Q: What is the target, and where does the binder sit on it?

A: The target is a DUF2789 domain-containing protein. The site is a strongly acidic surface of helices and loops with a small hydrophobic patch.

Q: Here is the target sequence: MFEQQPTLELLFDQLGLDSDEASIENFIKTHQLPAEQKLHEASFWSKGQSDFLKSHWEKDDEWIVVIDELNEQLHEDSVKK

And here is the starting design, a 67-residue minibinder: SDNYSDEEVERILREIERRLRKLVPPEKAREIVDRLRRVRRKQPMRLVLRIGSQYLKVYARLAKKRQ

Predicted starting complex, target first:
């Protein structure tokens, strides 16, 4: 029953972003969101990136875990404050 | 095959919530389990279990990184 599961690396690759560990860490550090801002509505996404995030969030599919992880990490500073 | 009763599904979801509450605030654990309930309405239980397991794995890793 083992299947390939989405990871942050695969998500970043899917979004067309540099997906090595250092690039992901830097993206997260530099793109923190205010607590009230929804992930897919952030201004730094392209339309294609936003549509991908929104559609998979709404589908409740295998991507929802890693998208939720990204959302959590992009709100890290706002929650800690 | 999807032979899970509603009672079994709820028991499993409450167990996942209990484990998640060790890793995330109660509100987040409840949010994740509510999502799993939505997944259950349109997907077989094997997908629900896979997603739940994935959540536990990911948030265990995040909890370790934050220490």
């Amino acid at each position: 029953m083992f299947e390939q599961q989405p990871t942050l690396e695969l998500l970043f690759d899917q979004l067309g972003l540099d997906s090595d560990e250092a690039s992901i860490e830097n993206f997260i550090k530099t793109h923190q969101l205010p607590a009230e801002q929804k992930l897919h509505e952030a201004s730094f996404w392209s339309k294609g990136q936003s549509d991908f995030l929104k559609s998979h969030w709404e589908k409740d599919d295998e991507w929802i875990v890693v998208i939720d992880e990204l959302n959590e990490q992009l709100h890290e500073d706002s929650v800690k404050k | 095959s999807d032979n899970y009763s509603d009672e079994e599904v709820e028991r499993i979801l409450r167990e996942i919530e209990r484990r998640l509450r060790k890793l995330v605030p109660p509100e987040k654990a409840r949010e994740i389990v509510d999502r799993l309930r939505r997944v259950r309405r349109k997907q077989p239980m094997r997908l629900v279990l896979r997603i739940g397991s994935q959540y536990l794995k990911v948030y265990a890793r995040l909890a370790k990184k934050r220490q």

How do they meet?

A: The binder's second helix offers K28, R35 and R38 to the target's acidic D60, D68 and E72, while its third helix lies across target I64 and V65. All structures and outcomes here come from computed predictions, and none is measured. Each trial is compared with the parent, meaning the best design so far.

Q: Is the R50K variant a stronger binder than the parent?

A: No, it is predicted to be about equivalent. In the binder's third helix, R50 only grazes target E3, Q5 and E62. Lysine settles against Q5 and E62 and forms a salt bridge with the latter, but the closer contact brings no clear benefit. The parent keeps arginine.

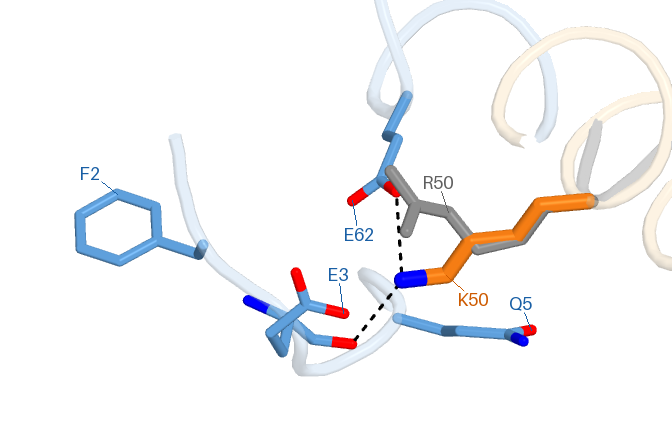
R50K is shown with the old side chain in gray, the new one in orange, and target F2, E3, Q5 and E62 in blue. Throughout, dashed lines are the polar contacts of just the one model drawn; a bond that most other predictions lack is treated as absent in the text.

Q: Does binding survive R35M intact?

A: No, predicted binding weakens sharply. From the second helix, binder R35 forms salt bridges with target D60 and D68 and rests against I64. With methionine, the binder has no reliably placed pose. Methionine is long but uncharged, so the loss of those bridges is the likely cause. R35 stays.

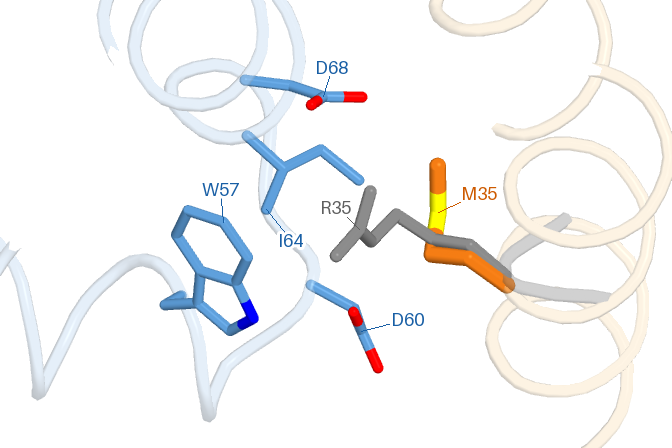
R35M is overlaid on the parent's pose, beside target W57, D60, I64 and D68.

Q: Evaluate V58K: better binder, worse binder, or equivalent?

A: A far worse binder, by prediction. Binder V58, in the third helix, lies against target V65 and E69, and the lysine variant cannot be positioned with confidence. A positive charge might seem to suit E69, but this spot probably needs a compact, nonpolar side chain against V65. The edit is dropped.

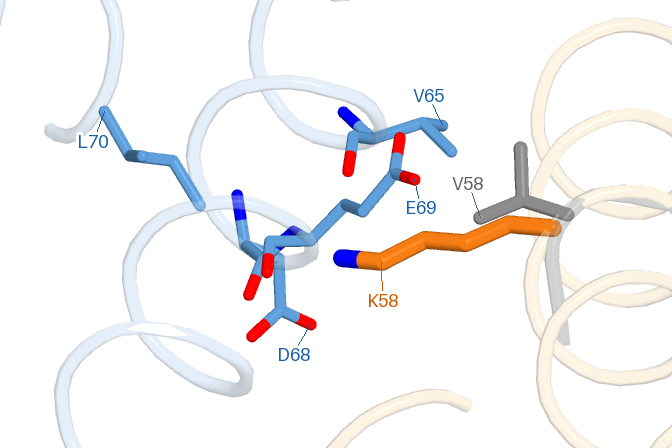
V58K is superimposed on the parent's pose, near target V65, D68, E69 and L70.

Q: What happens to binding in the P44G variant?

A: It is predicted to go up. Position 44 lies in a binder loop, where neither residue keeps steady contact with the target. Nearby, however, binder K42 gains a hydrogen bond to the backbone of target E58. Proline restricts the backbone and glycine frees it, which may let K42 move into reach. P44G joins the parent.

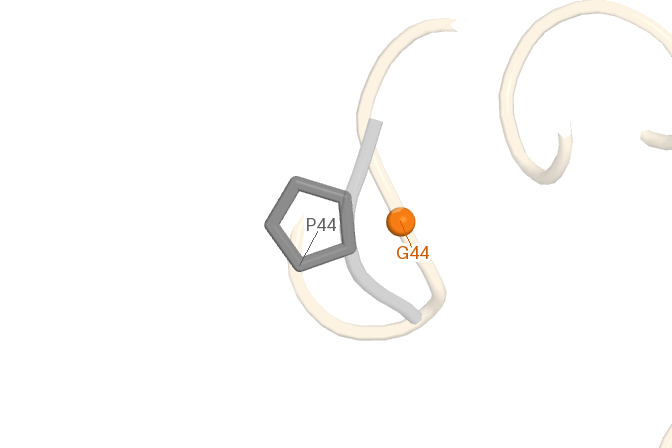
P44G is seen close up, with no target residue near enough to draw.

Q: Could E31R cost the binder some of its grip on the target?

A: No, the modelled grip stays about as before. Binder E31, in the second helix, sits near the like charge of target D68. Arginine removes that pairing but finds no steady partner, while binder R66 gains a salt bridge with target E72. These changes bring no clear advantage, and E31 remains.

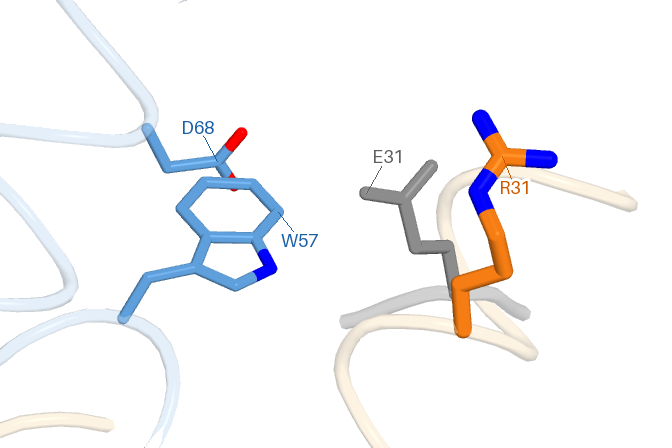
E31R is shown with target W57 and D68.

Q: Is the K65Y variant a stronger binder than the parent?

A: No, it is predicted to be weaker. Neither lysine nor tyrosine makes lasting target contact from this third-helix position, though binder R35 loses the contact it has with target W57 in the parent. Removing a positive charge near an acidic target may matter, but the local contacts do not explain the result. K65 is kept.

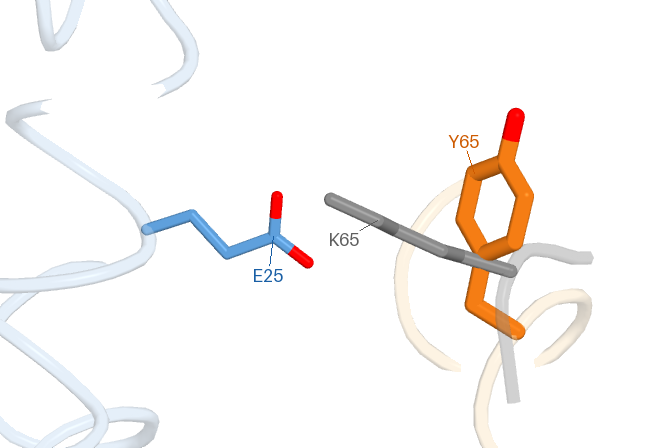
K65Y is shown with target E25.

Q: Does binding survive Y55R intact?

A: No, it weakens greatly in the prediction. Binder Y55, in the third helix, presses against target V65 and D68 and hydrogen-bonds to D68. The arginine variant yields no trustworthy pose. Arginine could in principle pair with D68, but it probably cannot replace a ring that supplies both packing and a well-placed hydroxyl. The parent retains Y55.

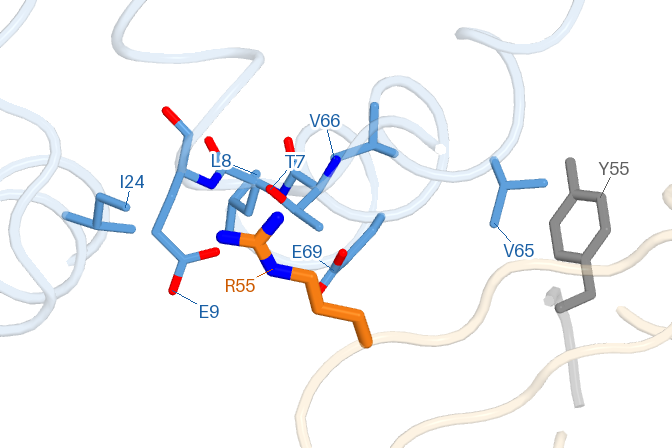
Y55R is overlaid on the parent's pose, among target residues including L8, V65, V66 and E69.

Q: Evaluate R35E: better binder, worse binder, or equivalent?

A: A much worse binder is predicted. In the parent, R35 touches target W57, D60 and I64 and bridges to D60 and D68. Glutamate would put a negative charge between those aspartates, and no dependable pose emerges. Since neutral methionine also fares badly, losing the attraction may be damaging even without repulsion. The edit is discarded.

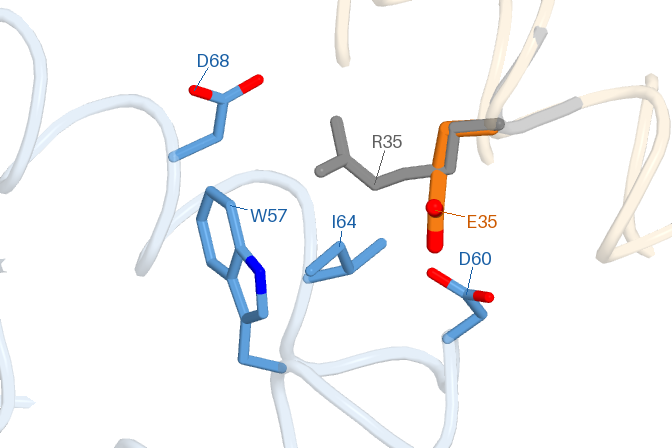
R35E is laid onto the parent's pose, beside target W57, D60, I64 and D68.

Q: What happens to binding in the V39R variant?

A: It is expected to fall steeply. Binder V39, in the second helix, rests against target D60, and with arginine the binder's placement becomes uncertain. Binder R35 and R38 already pair with D60, so another long cation may crowd the area. Valine stays.

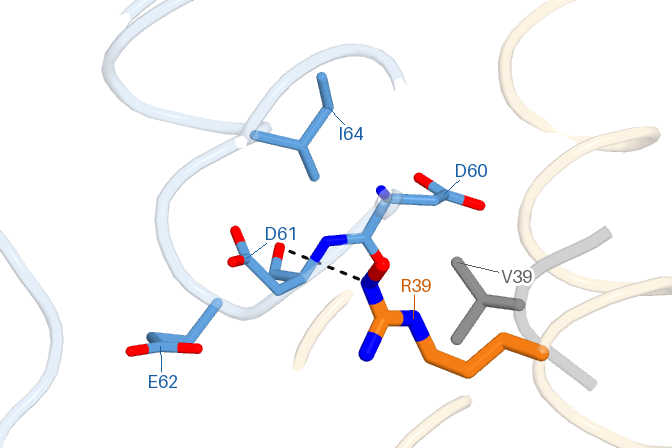
V39R is shown with target D60, D61, E62 and I64.

Q: Could V39Y cost the binder some of its grip?

A: Yes, the predicted grip loosens greatly. Tyrosine keeps valine's contact with target D60, hydrogen-bonds to its backbone and reaches I64. Elsewhere, binder R35 comes away from target W57, binder K42 loses its bond to target E58, and binder I51 leaves target I64. The large ring seems to make its contacts at its neighbours' expense, and it is not carried forward.

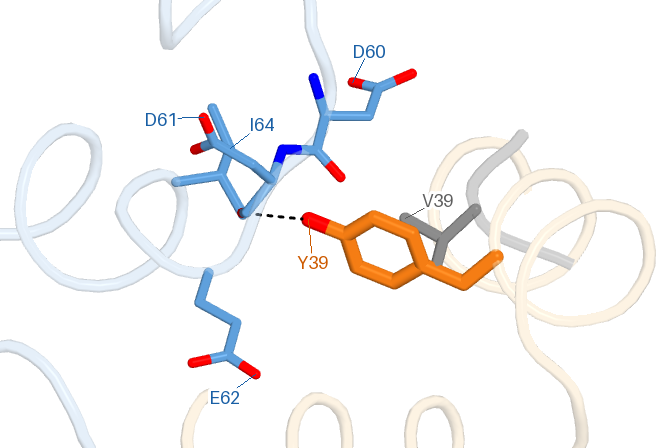
V39Y is shown beside target D60, D61, E62 and I64.

Q: Is the E31V variant a stronger binder than the parent?

A: No, computed binding is about the same. Valine removes the negative charge near target D68 and makes no steady contact of its own. Neither reversing nor removing the charge helps, which suggests that the repulsion costs little. The parent is unchanged.

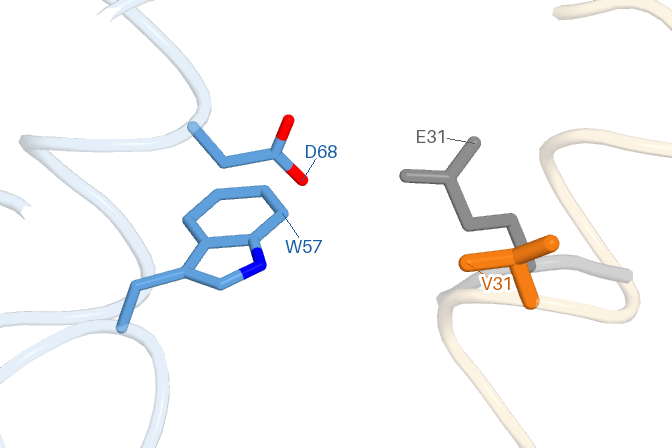
E31V is shown with target W57 and D68.

Q: Does binding survive Y59F intact?

A: Yes, and it is predicted to improve. Binder Y59, in the third helix, lies against target E72, whereas phenylalanine contacts both D68 and E72. Binder Q43 and R66 also gain hydrogen bonds to the backbones of target D60 and E72, respectively. Shedding the hydroxyl may let the ring seat more closely. The parent now carries P44G+Y59F.

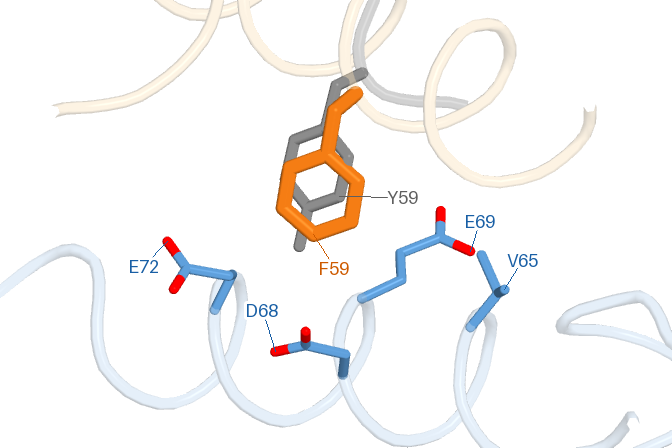
Y59F is shown with target V65, D68, E69 and E72.

Q: Evaluate S53L: better binder, worse binder, or equivalent?

A: Roughly equivalent, as modelled. Although position 53 is in the binder's third helix, neither serine nor leucine steadily touches the target. The added hydrophobic surface apparently has nothing there to cover, and serine is retained.

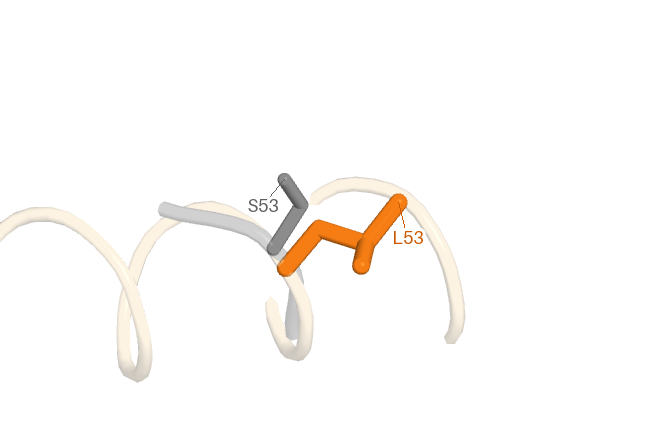
S53L is seen close up, with no target residue within drawing range.

Q: What happens to binding in the Q54L variant?

A: It is predicted to go down. In the third helix, binder Q54 hydrogen-bonds to the backbone of target P6 and leans on V65. Leucine touches Q5 and V65, but its side chain cannot make that bond. Binder R50 gains a salt bridge with target E62, while binder R35 loses contact with target W57. The missing hydrogen bond plausibly outweighs the gains, and the edit is set aside.

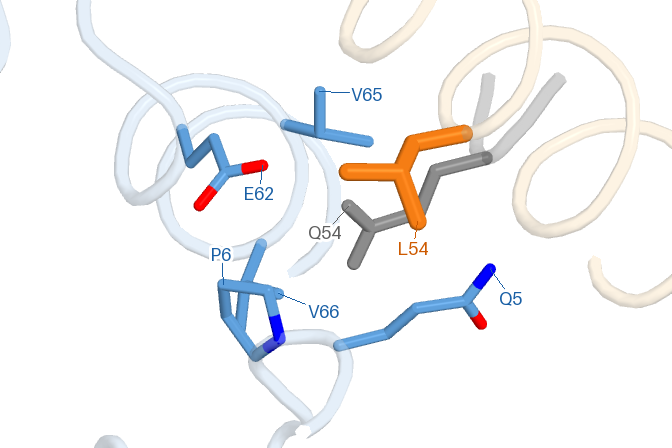
Q54L is shown with target Q5, P6, E62, V65 and V66.

Q: Could Q54H cost the binder some of its grip?

A: No, the predicted grip tightens. Histidine preserves the hydrogen bond to the backbone of target P6 and fits against Q5, P6 and V65. Binder R50 gains a backbone hydrogen bond with target Q5 and a salt bridge with E62. That bridge also appears with leucine, so the advantage more likely comes from combining wider packing with hydrogen bonding. Q54H enters the parent.

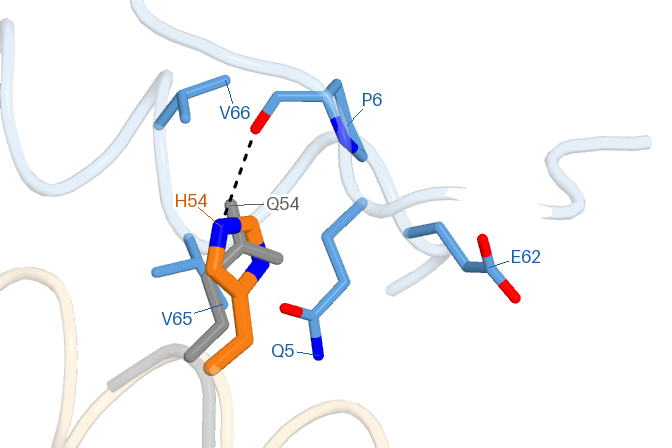
Q54H is shown beside target Q5, P6, E62, V65 and V66.

Q: Is the V39I variant a stronger binder than the parent?

A: No, the two are predicted to bind about equally. In this parent, V39 only brushes target D60, and isoleucine makes fuller contact. The position seems to accept a slightly larger aliphatic side chain, in contrast to arginine or tyrosine, but gains nothing clear from it. Valine remains.

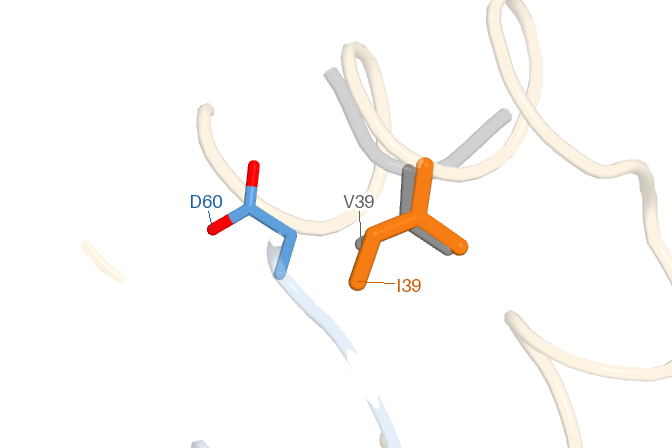
V39I is shown with target D60.

Q: Which design is best overall?

A: The one carrying P44G+Y59F+Q54H. It is predicted to bind far better than the starting design, and its interface is modelled with confidence.

Its sequence is: SDNYSDEEVERILREIERRLRKLVPPEKAREIVDRLRRVRRKQGMRLVLRIGSHYLKVFARLAKKRQ

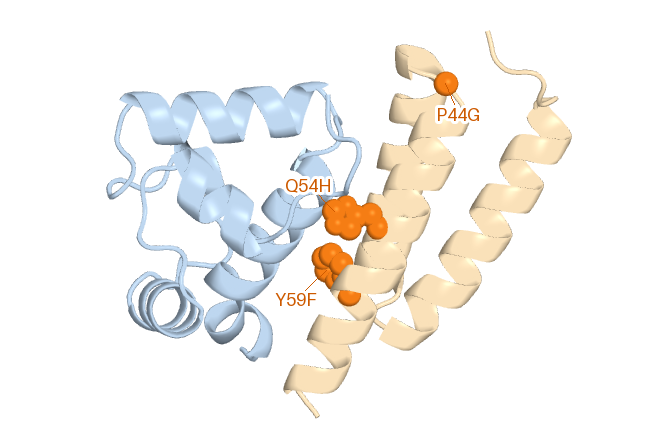
The whole final complex is shown with the target in pale blue, the binder in pale orange, and side chains that differ from the start as orange spheres.

Q: What does this target want from a binder?

A: The predictions favor positive charges placed to meet particular acidic groups. Binder R35 spans target D60 and D68, and neither replacement tried is tolerated. Around it, binder K28 pairs with target D68 and E72, binder R38 and K42 with target D60, binder R50 with target E62, and binder R66 with target E76.

Along the binder's third helix, they favor close packing: I51 against target I64, compact V58 against target V65, and tyrosine at 55 to cover V65 and hydrogen-bond to target D68. Position 59 does better with phenylalanine than tyrosine, and position 54 with a histidine that both packs and bonds to the target's backbone. Glycine at binder loop position 44 also helps, apparently indirectly.

The predictions argue against long or bulky side chains at binder position 39, leucine at 54 and tyrosine at 65. They also argue against trading the packing residues at 39, 55 or 58 for positive charges, however acidic the target looks.